# Fitting two helices to a DUF1573 domain

How does a helical binder grip a surface made of threonine-rich strands, exposed loop backbone and positively charged side chains? That is the problem posed by this bacterial DUF1573 domain-containing protein. Every structure and outcome here is a computational prediction, and none comes from an assay.

Target: MKSIMTMFVIASLAFSASAQDAKKTEKGKKQPTEKAAKSQKQTQPITFKTLVIDRPNIAYGADETFTFEFKNTGKTPIIISNVQTSCGCTTADKPSEPVQPGKSSKISVKYDTKRVGDFTKTITVTTNVGDPVVLTIKGKVAPDGGSTAPTAPAH

Starting minibinder: SAEELEEMEMIVQYYINMLKMMGEYLEDRIAKNGGKGSEEDRQMIQALEDMIVALQIMLQKLRKRRRAQ

Predicted starting complex, target first:
């Protein structure tokens, strides 16, 4: 809402792929391939089971691991060449060996669960095939045990 | 040229690092307040996240182009 938000609106215009919501009822046509950006979905030889994991009830200090499974749906081995996180509070492990066609593997992500409150963090995965893939972890870390009554908001 | 691309990569990486520091500062402040932050703070953090992702993608595209040089 400040001028900073105004200056950055431009970047969002390029990503409004009208992921025709899986609604197929209102526009029920071409089956909007989920919400993948147009440049990502039709040409990717790497297929993730999910791109977002949400854990809304994380205990303070818990050892939470977010596991993103993927399959090589292409015809050449996949090498995960780089994994970049949006915050130092997030670490990601990638397979060191190539993933052969038809095989599956995973990227494991850990978050610093001593950081109380809501979070949304991204992991940008670079491969030797196709465009970078963006994974998202989100959730909420409860305060350190001393006052963690689960507050039921409006239910 | 490859030199120009390398300079652009360094600039993009510098901006990514600055945005990360800004986001971590705001989140540290929220964490110290029991995880309670203003809606403006949350909107700012989300905007920083979106910009970081866009720049990380741009960085990888620059690296790919430089290797093709």
């Amino acid at each position: 809402m400040k001028s900073i938000m105004t200056m950055f609106v431009i970047a969002s215009l390029a990503f409004s792929a009208s992921a025709q919501d899986a609604k197929k009822t209102e526009k029920g046509k071409k089956q909007p391939t989920e919400k993948a950006a147009k440049s990502q979905k039709q040409t990717q030889p790497i297929t993730f089971k999910t791109l977002v994991i949400d854990r809304p009830n994380i205990a303070y200090g818990a050892d939470e691991t977010f596991t993103f499974e993927f399959k090589n749906t292409g015809k050449t081995p996949i090498i995960i060449s780089n994994v970049q996180t949006s915050c130092g509070c997030t670490t990601a492990d990638k397979p060191s060996e190539p993933v052969q066609p038809g095989k599956s593997s995973k990227i494991s992500v850990k978050y610093d669960t001593k950081r109380v409150g809501d979070f949304t963090k991204t992991i940008t995965v670079t491969t030797n095939v196709g465009d970078p893939v963006v994974l998202t972890i989100k959730g909420k870390v409860a305060p350190d045990g001393g006052s963690t009554a689960p507050t039921a908001p409006a239910h | 040229s490859a030199e120009e691309l390398e300079e652009m990569e360094m600039i993009v990486q510098y901006y990514i690092n600055m945005l990360k520091m800004m986001g971590e500062y705001l989140e540290d402040r929220i964490a110290k307040n029991g995880g309670k932050g203003s809606e403006e703070d949350r909107q700012m953090i989300q905007a920083l996240e979106d910009m970081i992702v866009a720049l990380q993608i741009m960085l990888q595209k620059l690296r790919k182009r430089r290797r093709a040089q």

Each design makes changes to the binder and is compared with the parent sequence, the best one so far.

## 1. V53→H and Q56→N

In helix 2, V53 rests on the target's T122 and V134, while Q56 lies against Q84 and hydrogen-bonds to T124 and the T85 backbone. With these changes, the predicted hold is far looser. No reliable pose emerges; histidine may crowd the strands, and asparagine may fall short of them.

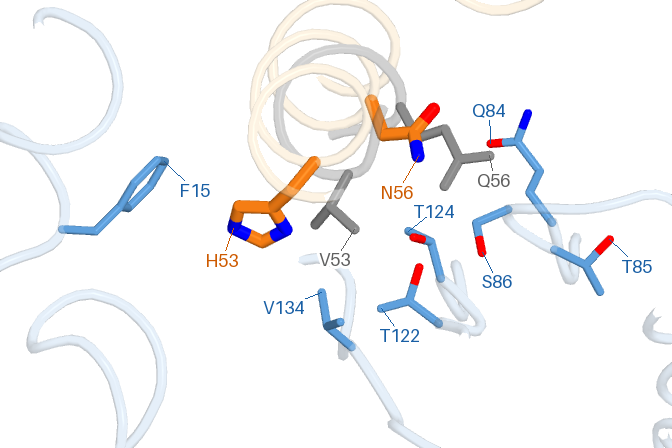
V53→H and Q56→N overlaid on the parent pose near target Q84, T122 and T124, with old side chains gray, new ones orange and target residues blue. The close-ups each come from a single predicted structure, whose polar contacts are dashed; a bond that most other predictions lack is treated as absent in the text.

## 2. K20→R and G35→D

K20, in helix 1, hydrogen-bonds to the target's T85 backbone and contacts S86; loop residue G35 grazes V116 and G117. This design is predicted to bind worse. Its placement is uncertain, so the cause stays open.

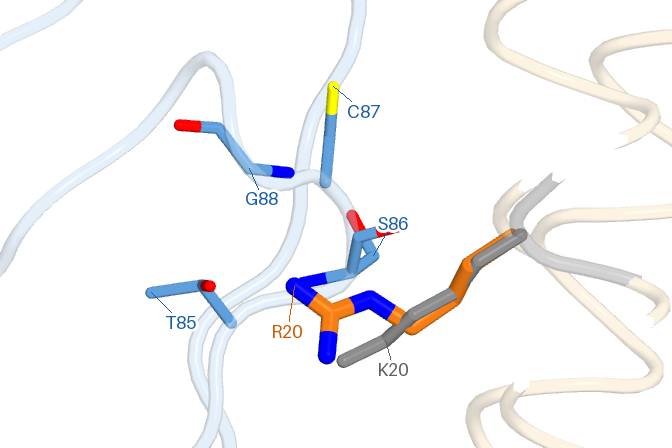
K20→R overlaid on the parent pose near target T85 and S86.

## 3. A31→S and R42→S

A31, in helix 1, only brushes the target's V116, and R42, in helix 2, forms a salt bridge with D118. In computed binding, this is an improvement, and it becomes the parent sequence. S42 has no lasting contact, but S31 nestles against R115 and V116 and hydrogen-bonds to the V116 backbone. That small polar anchor plausibly outweighs the lost bridge.

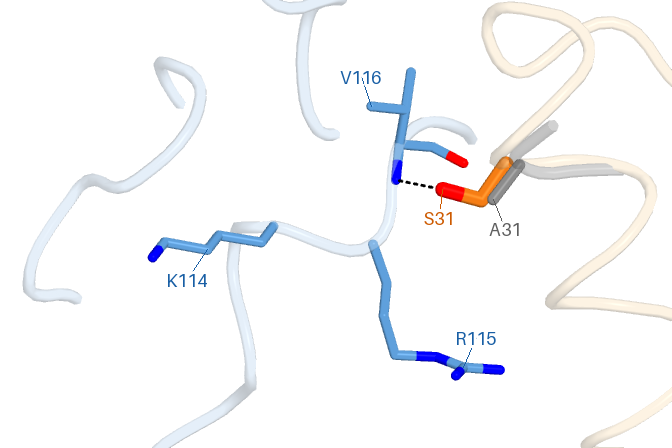
A31→S beside target R115 and V116.

## 4. E27→Y and D28→Q

In helix 1, E27 forms salt bridges with the target's R115 and K121, and D28 skims R115. The modelled grip becomes much weaker. There is no dependable pose, but removing negative charge opposite a basic patch is a likely cause.

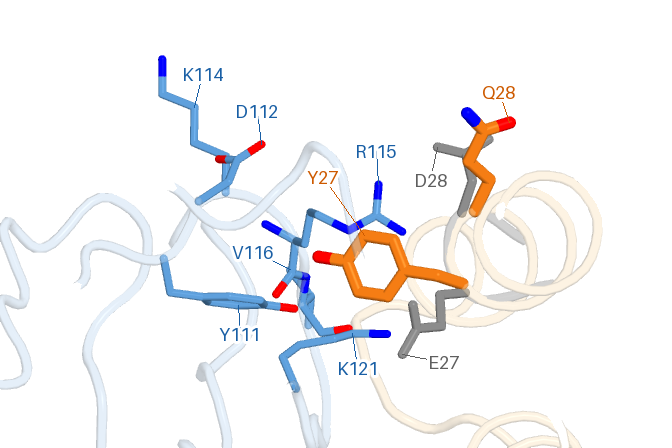
E27→Y and D28→Q overlaid on the parent pose near target R115 and K121.

## 5. K20→R and E49→Q

We revisit K20, by the target's T85 and S86, along with helix 2's E49, which hydrogen-bonds to S86 and pairs with K121. We get worse predicted binding. R20 keeps lysine's contacts. Q49 keeps the S86 bond and adds contacts with T122 and the T120 backbone, but these apparently cannot replace the salt bridge.

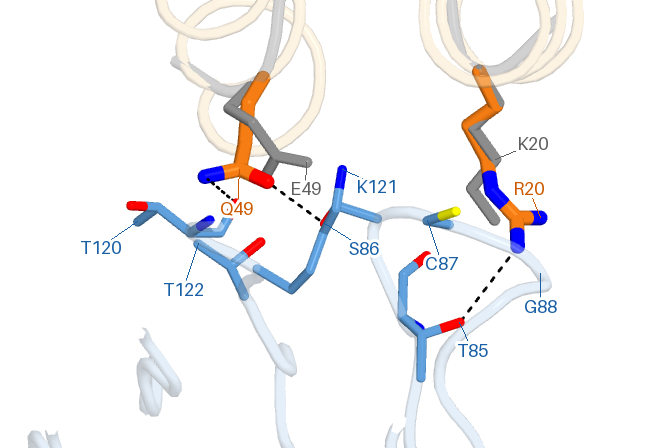
K20→R and E49→Q near target S86 and K121, with the old binder overlaid on the new pose.

## 6. E24→R and E49→H

E24, in helix 1, sits against the target's C87 and hydrogen-bonds to the G88 backbone and, through its own backbone, to R115. E49 engages S86 and K121. For predicted binding, this is a large step backward. No trustworthy pose remains, perhaps because both acids disappear beside a positive surface.

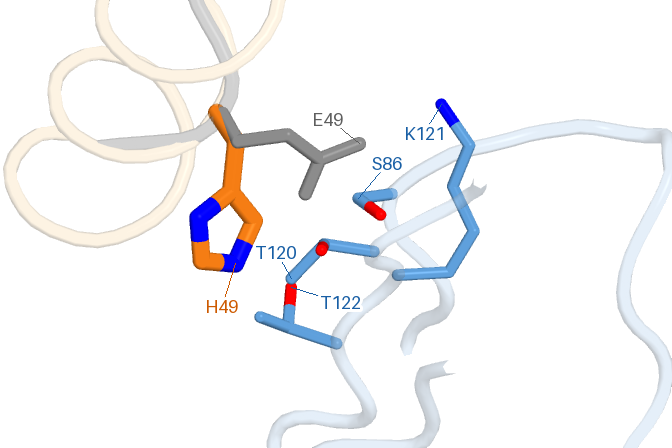
E49→H overlaid on the parent pose near target S86 and K121.

## 7. G34→R and Q43→E

Loop residue G34 lightly touches the target's V116 and P143; Q43, in helix 2, has no regular partner. The computed hold tightens, and we carry both changes forward. R34 now lies against P143, while E43 stays off the interface and the binder's Q60 loses contact with P132. Arginine's long chain may give the proline a useful surface, though E43 could contribute indirectly.

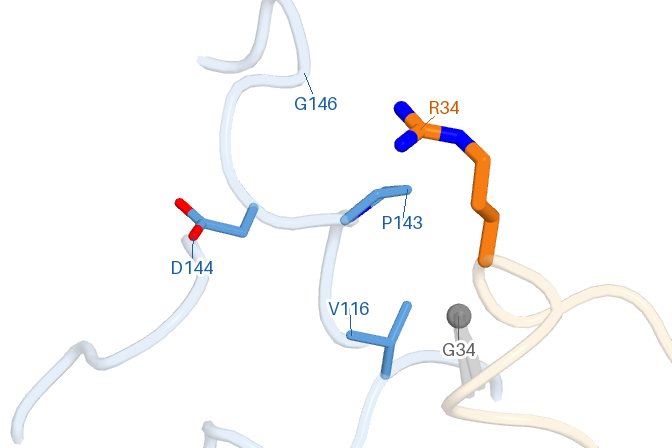
G34→R beside target V116 and P143.

## 8. R34→G and Q56→N

R34 leans on the target's P143, and Q56 reaches Q84, T85 and T124. These changes are expected to make binding far worse. G34 merely grazes its neighbors, and N56 keeps Q84 but loses its hydrogen bonds. Since earlier parents tolerate G34, the shortened amide is the stronger suspect.

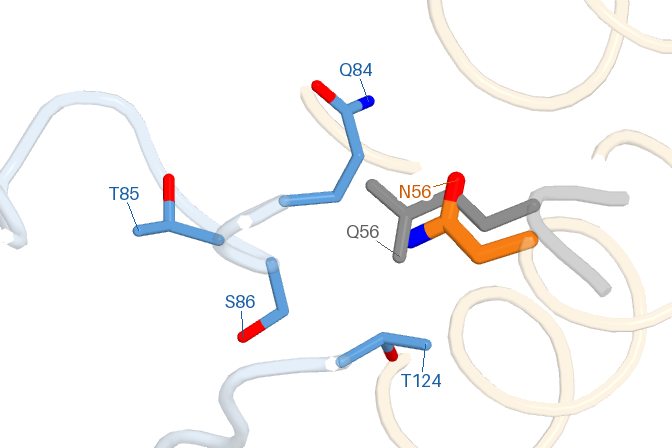
Q56→N beside target Q84, T85 and T124.

## 9. V53→N and I57→V

V53 covers the target's T122 and V134, and I57, a helical turn away, meets P132. The prediction is a step backward from the parent sequence. The binder shifts: N53 retains only V134, and V57 scarcely reaches the target. The binder's Q60 regains P132, but thinner packing on the strands probably dominates.

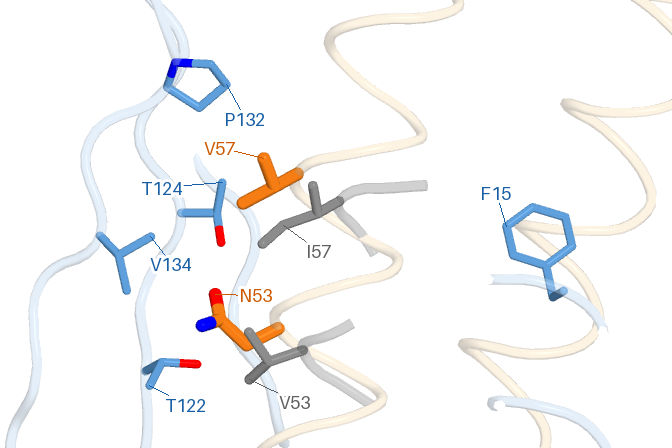
V53→N and I57→V near target T122, P132 and V134.

## 10. R34→Y and R65→N

R34 contacts the target's P143, whereas R65, late in helix 2, has no stable contact. The predicted hold loosens. Y34 still meets P143 and N65 remains unengaged, so the contacts do not explain the loss.

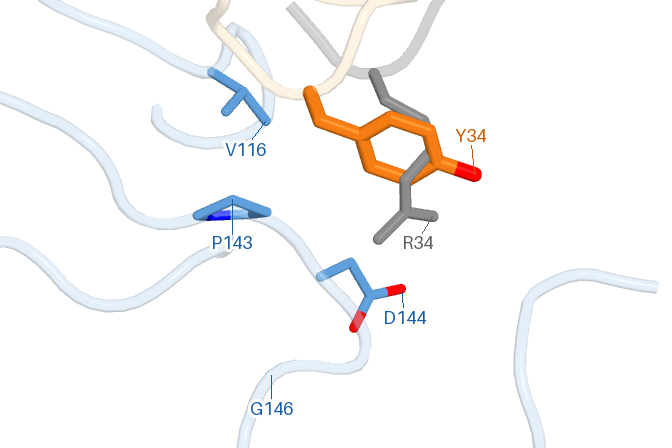
R34→Y beside target V116 and P143.

## 11. M18→Y and S31→M

M18, in helix 1, makes no sustained contact; S31 fits against the target's R115 and V116. This design binds far worse in the model. It finds no convincing pose. Methionine cannot reproduce serine's hydroxyl bond and may be too large here, though Y18 could also interfere.

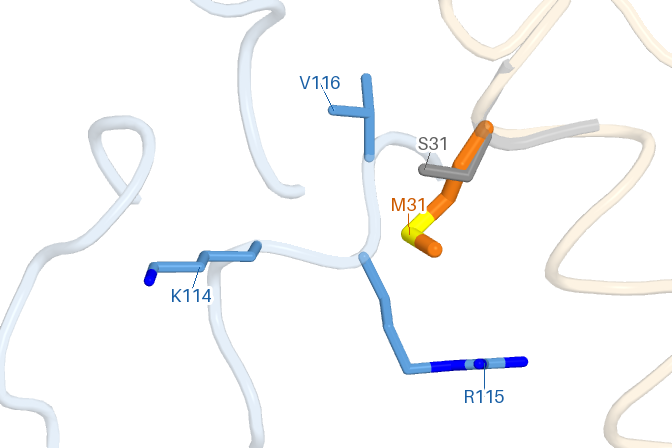
S31→M overlaid on the parent pose near target R115 and V116.

## 12. V53→I and A54→I

V53 sits on the target's T122 and V134, while its neighbor A54 has no persistent partner. In terms of predicted binding, we lose ground. I53 keeps the same partners and I54 gains none, but the binder moves, suggesting that the extra bulk fits poorly.

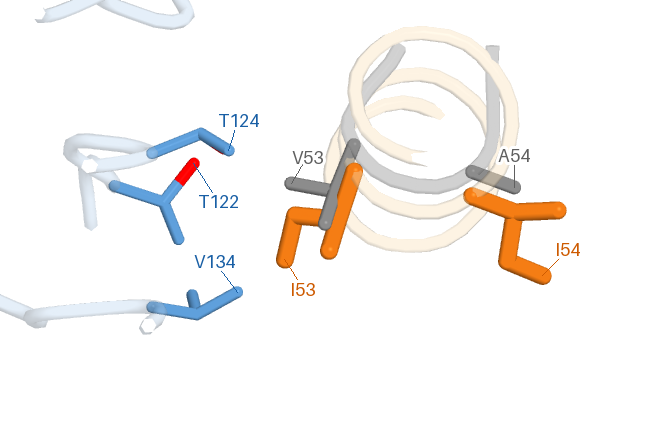
V53→I and A54→I near target T122 and V134.

## 13. E27→D and R34→K

E27 bridges the target's R115 and K121, and R34 rests on P143. The modelled hold is about the same, and the parent sequence stays. D27 keeps only the K121 bridge, and K34 just brushes V116 and P143. The pose adjusts, bringing the binder's K20 against C87, which may compensate.

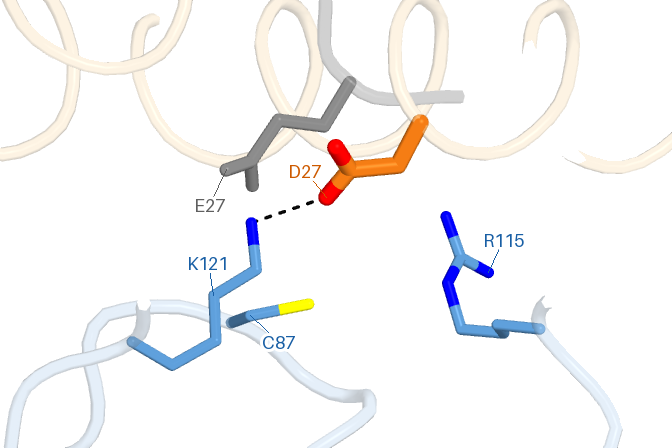
E27→D beside target R115 and K121.

## 14. G35→F and Q46→L

G35 skims the target's V116 and G117, and Q46, in helix 2, grazes T120. Together, the changes are predicted to make binding much worse. With no reliable pose, we can only suspect that the loop needs glycine's flexibility or that leucine suits this polar edge poorly.

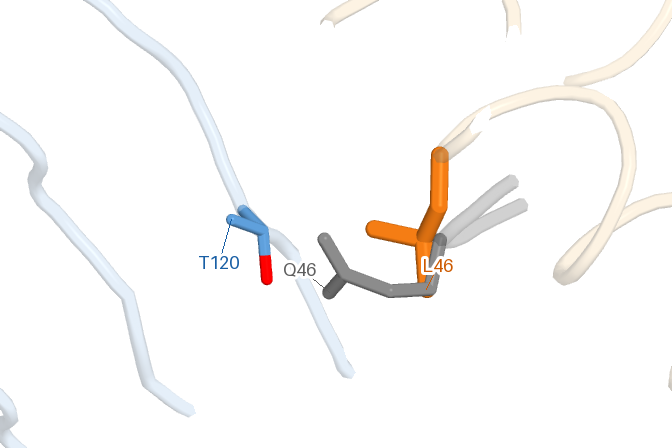
Q46→L overlaid on the parent pose near target T120.

## 15. M22→Y and K64→T

Neither M22, in helix 1, nor K64, in helix 2, holds onto the target. Computed binding takes a step backward. Neither replacement makes a steady contact, yet the pose shifts; the contacts leave this result unexplained.

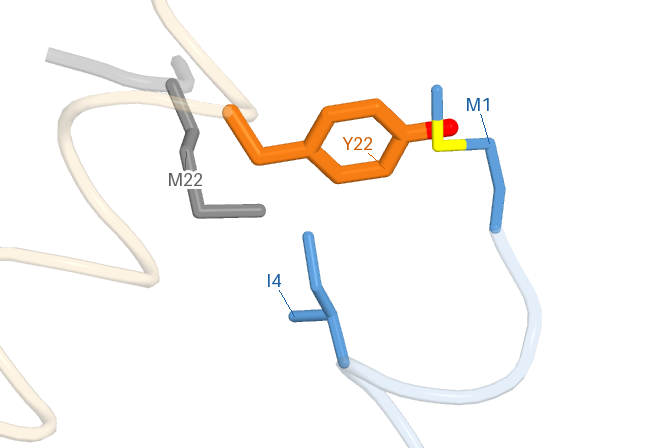
M22→Y with target M1 and I4.

## 16. E39→K and V53→T

E39, early in helix 2, has no steady partner, and V53 lies on the target's T122 and V134. The predicted hold is tighter, giving us a new parent sequence. K39 stays unengaged. T53 preserves valine's packing and hydrogen-bonds to T122, while the binder's I57 gains V134. A hydroxyl on a valine-sized frame is the likely benefit, although the two changes are not tested separately.

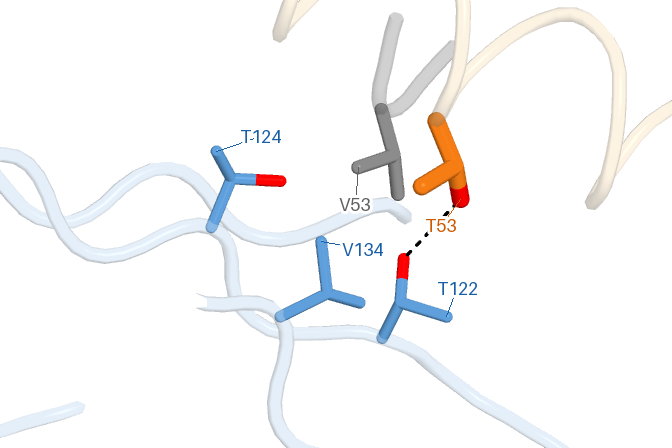
V53→T beside target T122 and V134.

## 17. S31→R and E49→N

S31 bonds to the target's V116 backbone, and E49 engages S86 and K121. This design is expected to bind far worse. No credible pose appears. Arginine probably brings bulk and repulsion beside R115, while asparagine gives up the charge pairing with K121.

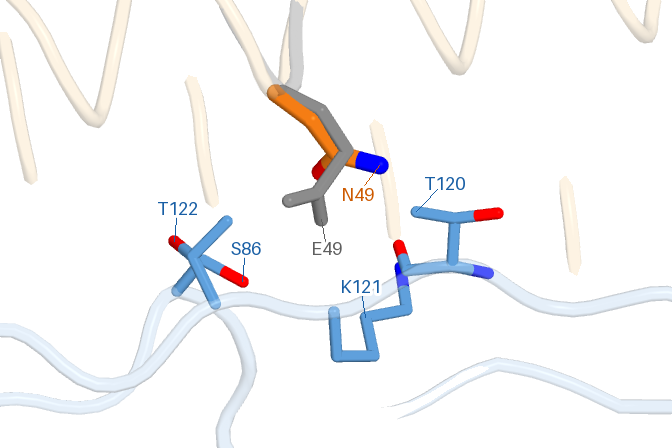
E49→N overlaid on the parent pose near target S86 and K121.

## What this target wants

The best design is number 16, which carries A31→S, R42→S, G34→R, Q43→E, E39→K and V53→T. It has a confidently modelled interface and is predicted to bind far better than the starting binder.

Final minibinder: SAEELEEMEMIVQYYINMLKMMGEYLEDRISKNRGKGSKEDSEMIQALEDMITALQIMLQKLRKRRRAQ

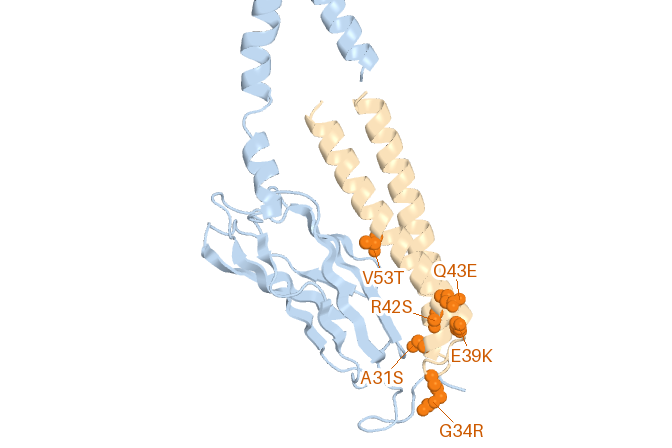
The final complex, with the target pale blue, the binder pale orange and side chains that differ from the start as orange spheres.

The predictions favor acids at binder positions 27 and 49, facing the target's R115 and K121, with aspartate apparently tolerable at 27. They favor keeping K20 and E24 against the target's backbone from T85 to G88, a small hydroxyl at 31 for the V116 backbone, and arginine at 34 against P143.

Along helix 2, they favor threonine at 53, nonpolar packing from I52 and I57 on the target's S86 and V134, and glutamines at 56 and 60, long enough to hydrogen-bond to the strands.

They argue against neutralizing the acids, enlarging 31 or 53, shortening 56 or replacing G35. Because the changes come in pairs, these individual preferences remain inferences. Even positions away from the target deserve care, since changing them can weaken predicted binding.